The surface this nanobody covers on a bacterial SirA-like protein runs from an exposed β-strand across to the face of a helix. The strand offers backbone groups for hydrogen bonding and aromatic side chains for packing, while the helix carries both positive and negative charges.

The target sequence is: MTYDYEFDGTAFSCPLLLTHTKKEIEKIPAGKILKIITKDPSAVIDFKTYTSITKHTLLTYEKKEELFYFYIKKGN

The starting nanobody is: QVQLQESGGGLVQPGGSLRLSCAASGDISSFDADGWYRQSPGKQRELVATIDSDGGTLHVYSVKGRFTISRENAKNAWYLQMNSLKPEDTGVYYCHAEITLFDHSWGQGTQVTVSS

In silico complex, binder last:
Amino acid sequence: MTYDYEFDGTAFSCPLLLTHTKKEIEKIPAGKILKIITKDPSAVIDFKTYTSITKHTLLTYEKKEELFYFYIKKGN
Amino acid sequence: QVQLQESGGGLVQPGGSLRLSCAASGDISSFDADGWYRQSPGKQRELVATIDSDGGTLHVYSVKGRFTISRENAKNAWYLQMNSLKPEDTGVYYCHAEITLFDHSWGQGTQVTVSS
């Protein structure tokens, strides 16, 4: 998956992970794709919910070994 | 008002390394985020990397695996380690502090030139 910015969130669990992800999305330009890396499996539900109630789009996510990778496109 | 001063820029060959430093005039331990931006000729200023007070890091894709941002609260400084430099990394690099949501500070910029 192509992306523009990468946030290493492996030090955080939800709900703190979501709080930090919101802050990181604010730093990137609209239309850019943020890749988020986490060890927390509850991020799947949290990021689906977060993007469903915002203008951001969860494009996809994947799991490799013990890590989850989320790709969120910043909306306006 | 907190003042920021960059150092460590210069001329380097492709594949080389540079370490940029940003020194703050005050205590950085309570800053929300610290970062580096760059501006190449004819382009808009681009966010390169940030480090949050909790240690979370953000990097632009083009520097992945090559640039590392770090922070030393005891020295009121943060750094950008730039390895495997390419000509496209050429530009003016600015350090930036988000002290609070509404209180930001910028350095004057340091030139990085990657050329044969």

Every structure and binding effect here is computed, so however believable, none has been measured. Residues are numbered sequentially along each chain, without an antibody numbering scheme. Each mutant carries a replacement in the nanobody and is compared with the parent, the best design so far.

The nanobody's Leu58, in CDR2, rests against the target's Tyr5, Phe7 and Lys27. What does p.Leu58Thr do to binding? It is predicted to reduce it sharply. No reliable bound arrangement emerges, perhaps because short, polar threonine cannot fill the space that leucine occupies.

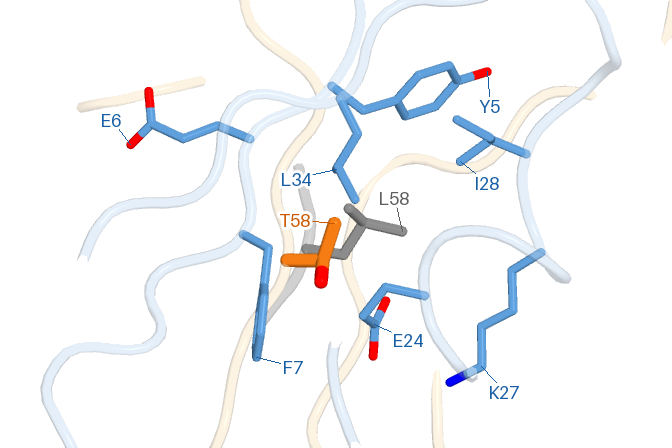
The p.Leu58Thr replacement near target Tyr5, Phe7 and Lys27, with the old side chain gray, the new one orange and target residues blue. Throughout, dashed lines are the polar contacts of just the one model drawn; the text counts only contacts that most of the models share.

Should we expect p.Leu58Ile, at that same contact with Tyr5, Phe7 and Lys27, to leave binding intact or change it? The prediction is a change, much for the worse. Again the complex cannot be placed with confidence. Isoleucine is as large and hydrophobic as leucine but branches nearer the backbone, so shape seems to matter.

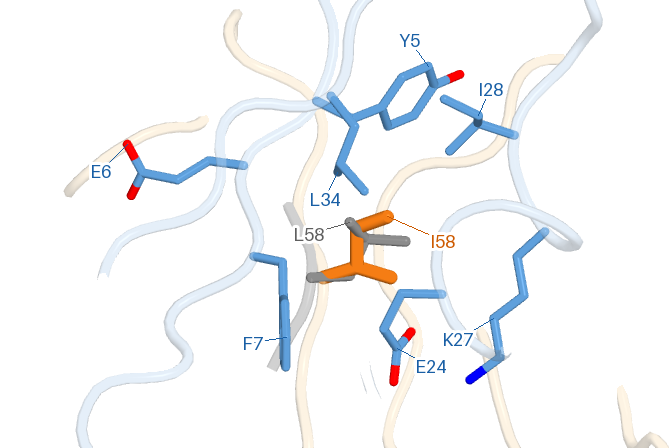
The p.Leu58Ile replacement near target Tyr5, Phe7 and Lys27.

Also in CDR2, Thr50 lies against the target's Lys27 and hydrogen-bonds to it. Is p.Thr50Trp worth making if we want tighter binding? No, it is expected to bind far more weakly. The mutant finds no dependable docking position, and the bulky indole may simply have no room.

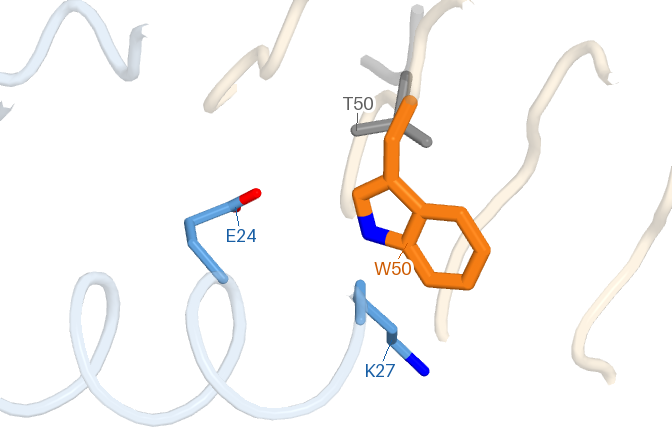
The p.Thr50Trp replacement beside target Glu24 and Lys27.

CDR2's Thr57 makes a backbone-to-backbone hydrogen bond with the target's Asp8. Is p.Thr57Phe a stronger binder than the parent? Yes, far stronger in the prediction, and it becomes the parent. Phe57 keeps that bond and adds no contact of its own. Elsewhere, the nanobody's Leu58 trades target Tyr5 for Glu24 and its His59 settles against Glu6, while its Leu47 loses a backbone bond to Tyr5 and its Asp54 stops packing against His20. These shifts do not clearly explain so large a gain.

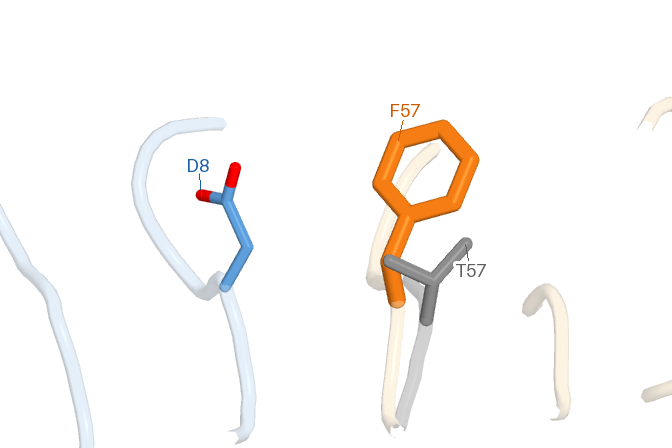
The p.Thr57Phe replacement beside target Asp8.

In this parent, Thr50 only grazes the target's Glu24 and Lys27. How does p.Thr50Glu affect binding? Predicted binding falls steeply. Glu50 forms a salt bridge with Lys27 but also approaches the like-charged Glu24, and the nanobody's Asp52 loses its bridge to Lys27 as its Glu98 gains one. A longer side chain probably disturbs this tight spot, with repulsion adding to the cost.

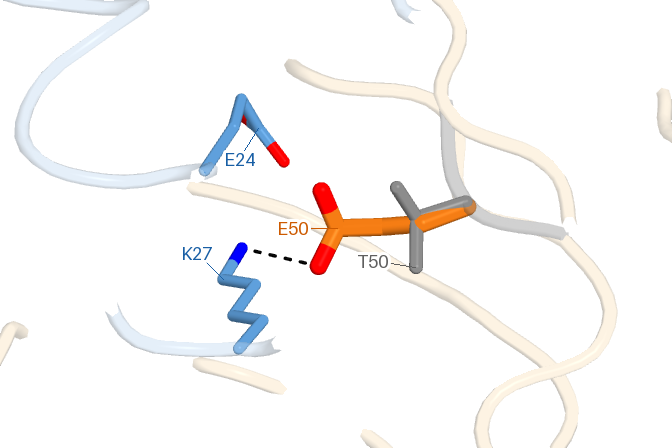
The p.Thr50Glu replacement beside target Glu24 and Lys27.

Gly55 of CDR2 skims the target's Asp8, Ala11 and Phe12. Should p.Gly55Glu preserve binding or alter it? It is predicted to leave it about the same, and the parent stays. Glu55 hardly reaches Asp8 and Ala11, suggesting a peripheral position where a side chain has little to do.

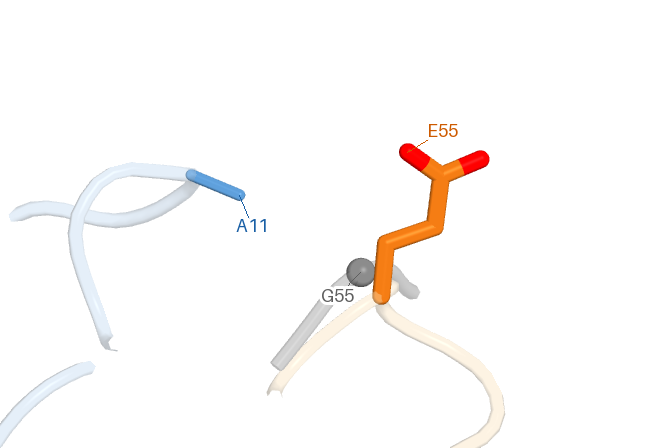
The p.Gly55Glu replacement beside target Ala11.

CDR2's Asp52 hydrogen-bonds to the target's His20 and forms a salt bridge with Lys27, though it sits near the like-charged Glu24. Would p.Asp52Tyr be worth synthesizing? No, its computed binding is much worse. Tyr52 presses against Phe7, His20, Glu24 and Lys27 and hydrogen-bonds to Glu24. That looks generous, but a large, rigid ring may fit poorly among these residues.

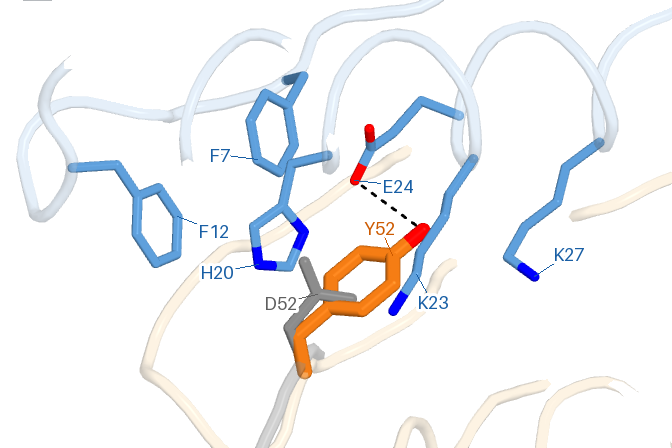
The p.Asp52Tyr replacement among target Phe7, His20, Glu24 and Lys27.

Over in CDR1, Ala33 scarcely meets the target's Lys23 and Lys27. Does p.Ala33Asp bind more strongly than the parent? Yes, the prediction is stronger binding, and this mutant becomes the parent, retaining Phe57. Asp33 packs against Lys23 and forms salt bridges with both lysines, which apparently outweighs having Glu24 nearby. The nanobody's Thr50 regains its hydrogen bond to Lys27, while its Asp52 gives up its bridge there.

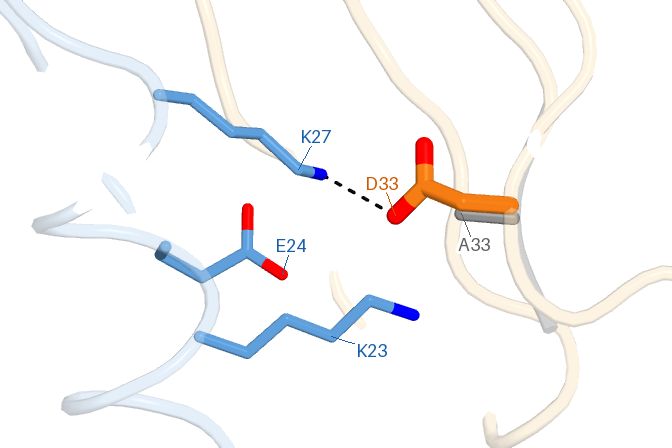
The p.Ala33Asp replacement beside target Lys23, Glu24 and Lys27.

Glu98, in CDR3, makes only a glancing contact with the target's Lys23. What is the consequence of p.Glu98Ile? Reduced binding is predicted. Ile98 has no lasting contact with the target, and the nanobody's Leu58 comes away from Glu24. The glutamate may have been attracting the helix's lysines from a distance.

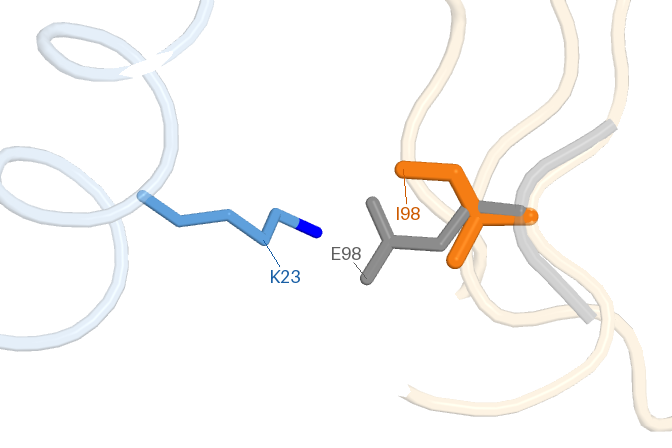
The p.Glu98Ile replacement near target Lys23.

Should we expect p.Glu98Thr, putting a small polar group in place of the glutamate that brushes Lys23, to keep binding intact or change it? We should expect a change for the worse. Thr98 also fails to engage the target steadily, and Leu58 again loses target Glu24. Polarity alone does not seem to stand in for negative charge.

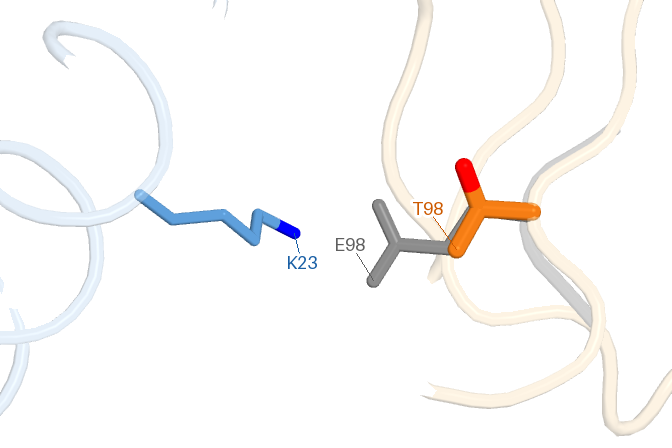
The p.Glu98Thr replacement near target Lys23.

With Asp33 present, the nanobody's Asp52 lies only loosely against the target's Phe12, His20 and Lys23. Is p.Asp52Leu worth making for a tighter grip? Probably not, since predicted binding is essentially unchanged, and the parent is kept. Leu52 nestles against Phe7, Phe12, His20 and Glu24, but the nanobody's Thr50 loses its bond to Lys27, and these effects may cancel. The charge at 52 looks dispensable in this parent.

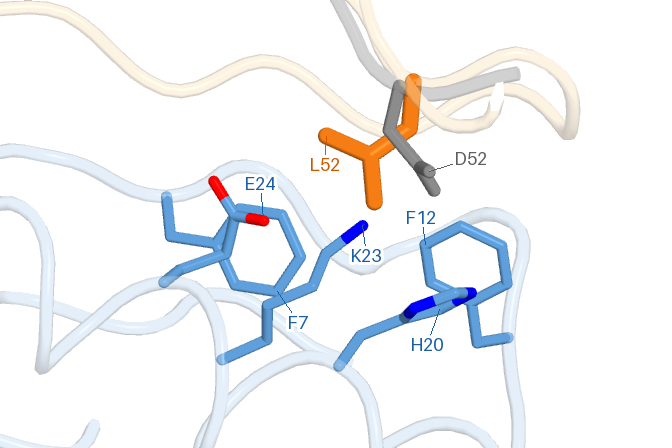
The p.Asp52Leu replacement among target Phe7, Phe12, His20 and Glu24.

The nanobody's Asp33 bridges the target's Lys23 and Lys27, with Glu24 close by. Is p.Asp33Ser a stronger binder than the parent? No, it is modelled as weaker. Ser33 manages only a hydrogen bond to Lys27, and the return of the nanobody's Asp52 to that lysine does not make up the difference. Taken with alanine, this suggests that the negative charge is what helps.

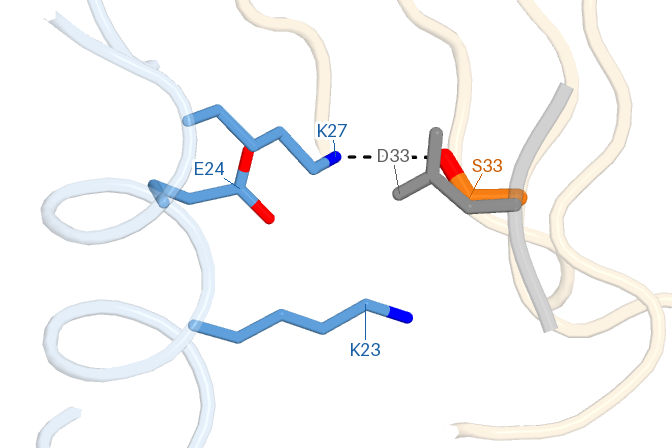
The p.Asp33Ser replacement beside target Lys23, Glu24 and Lys27.

Thr50 in the current parent hydrogen-bonds to the target's Lys27. What becomes of binding with p.Thr50Leu? It drops heavily in the prediction. Leu50 leans on Lys27 but cannot hydrogen-bond through its side chain, and the nanobody's Leu47 and Leu58 both lose their packing on that lysine. The larger residue seems to displace Lys27 from its usual partners.

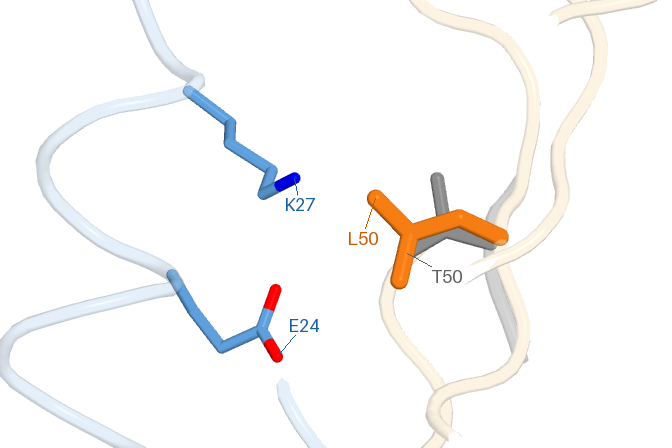
The p.Thr50Leu replacement beside target Glu24 and Lys27.

The nanobody's Leu58 now sits against the target's Phe7, Glu24 and Lys27. Will p.Leu58Phe leave binding as it is, or change it? The expected change is strongly for the worse. Phe58 keeps those contacts and reaches Tyr5, Ile28 and Leu34 as well, while the nanobody's Leu47 loses Tyr5. Touching more is not necessarily fitting better, and the site appears to suit leucine's particular shape.

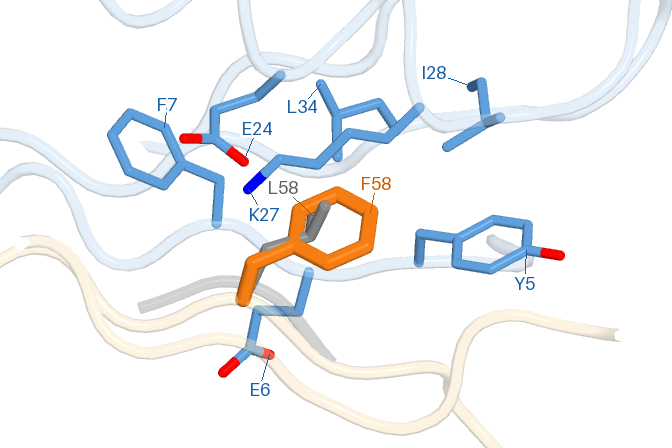
The p.Leu58Phe replacement among target Tyr5, Phe7, Glu24, Lys27, Ile28 and Leu34.

CDR2's Gly56 just brushes the target's Phe7, Asp8 and Phe12. Is p.Gly56Ile worth synthesizing for better affinity? No, the prediction is that it binds worse. Ile56 packs against Phe7, Phe12, His20 and Glu24, but the nanobody's Asp54 loses both its packing on Phe12 and its hydrogen bond to His20. The added side chain probably pushes the loop's tip out of place.

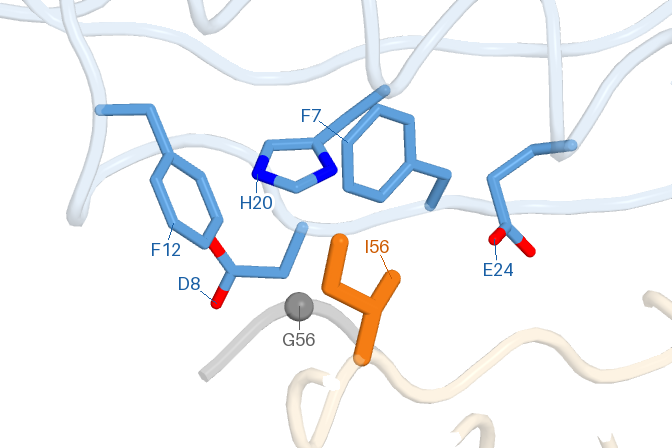
The p.Gly56Ile replacement among target Phe7, Phe12, His20 and Glu24.

Is p.Thr50Tyr, which swaps the threonine bonded to the target's Lys27 for an aromatic residue with a hydroxyl, stronger than the parent? No, it is predicted to be weaker. Tyr50 lies against Lys27 without reproducing the hydrogen bond. A small polar residue seems to fit best, although size alone cannot explain why tyrosine costs less than leucine.

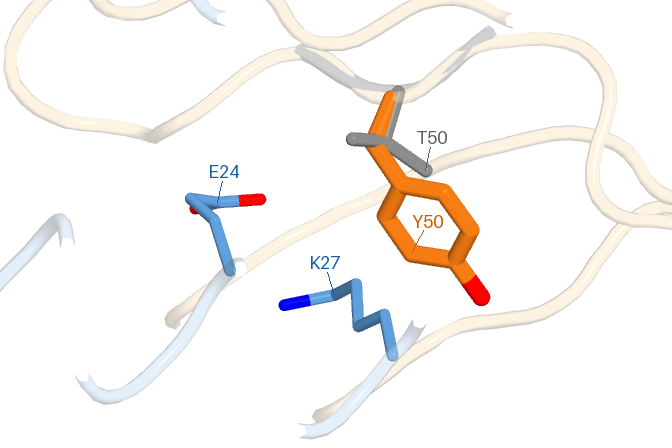
The p.Thr50Tyr replacement beside target Glu24 and Lys27.

CDR2's Asp54 packs against the target's Phe12 and His20 and hydrogen-bonds to the histidine. How does binding respond to p.Asp54Thr? It is greatly reduced in the prediction. Thr54 keeps Phe12 but loses His20, and the nanobody's Leu58 slips off Glu24. The carboxylate's hold on His20 likely helps anchor the loop.

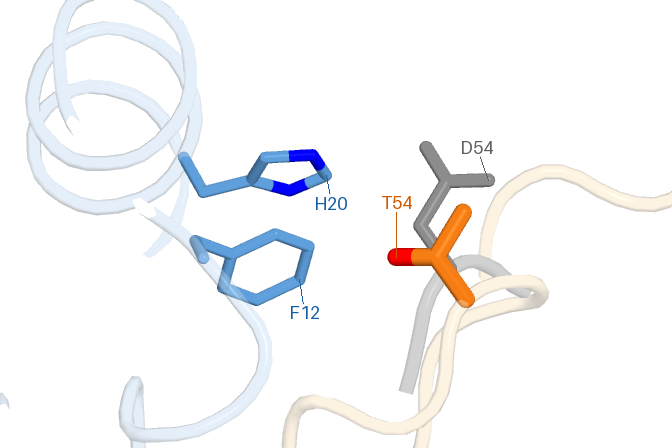
The p.Asp54Thr replacement beside target Phe12 and His20.

The nanobody's Glu98 still only skirts the target's Lys23. Should reversing its charge with p.Glu98Lys leave binding intact or change it? The computed change is for the worse. Lys98 finds no stable partner on the target, although the nanobody's Asp32 gains a salt bridge to Lys23. Isoleucine, threonine and lysine all remove a negative charge near the target's lysines, which is the simplest reading of their shared result.

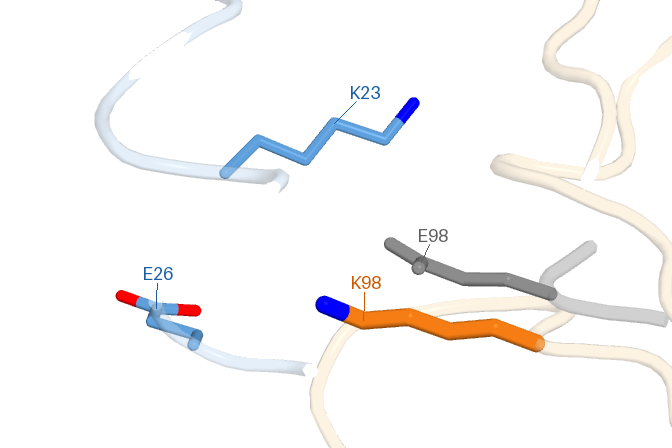
The p.Glu98Lys replacement near target Lys23 and Glu26.

The best design overall carries p.Thr57Phe and p.Ala33Asp. It is predicted to bind far better than the starting nanobody, with a confidently modelled interface.

Its sequence is: QVQLQESGGGLVQPGGSLRLSCAASGDISSFDDDGWYRQSPGKQRELVATIDSDGGFLHVYSVKGRFTISRENAKNAWYLQMNSLKPEDTGVYYCHAEITLFDHSWGQGTQVTVSS

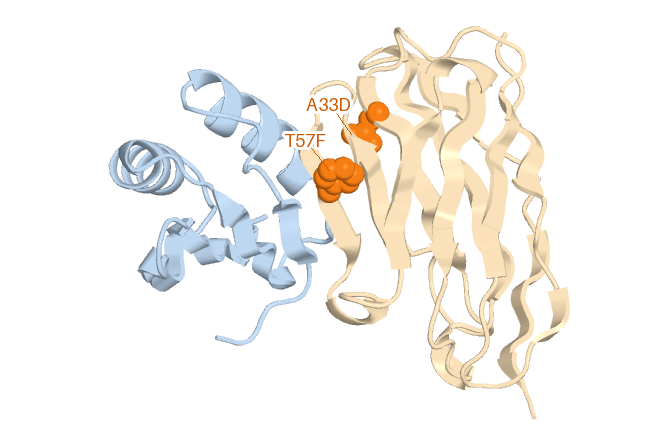
The whole final complex, with the target pale blue, the nanobody pale orange and the side chains from p.Ala33Asp and p.Thr57Phe as orange spheres.

So what does this target want from a binder? Along its strand, the predictions favor backbone pairing, with the nanobody's Phe57, His59 and Tyr61 bonding to the target's Asp8, Glu6 and Asp4. Phenylalanine is preferred to threonine at 57, for reasons the contacts leave open. Framework residues support this edge, though they are untested: Leu47 and Val60 cover the target's Tyr5, and Lys64 pairs with its Glu6.

Between strand and helix, the predictions favor leucine at nanobody position 58 and the small, polar threonine at 50, both meeting the target's Lys27. They also favor aspartate at 54 for the target's His20, aspartate at 33 for its Lys23 and Lys27, and glutamate at 98 nearby. Position 55 tolerates glutamate and position 52 leucine, with no predicted gain.

The predictions argue against enlarging 50, reshaping 58, putting tyrosine at 52 or isoleucine in place of Gly56, and removing the acids at 33, 54 or 98. On this surface they favor well-placed charge and a precise fit over extra bulk.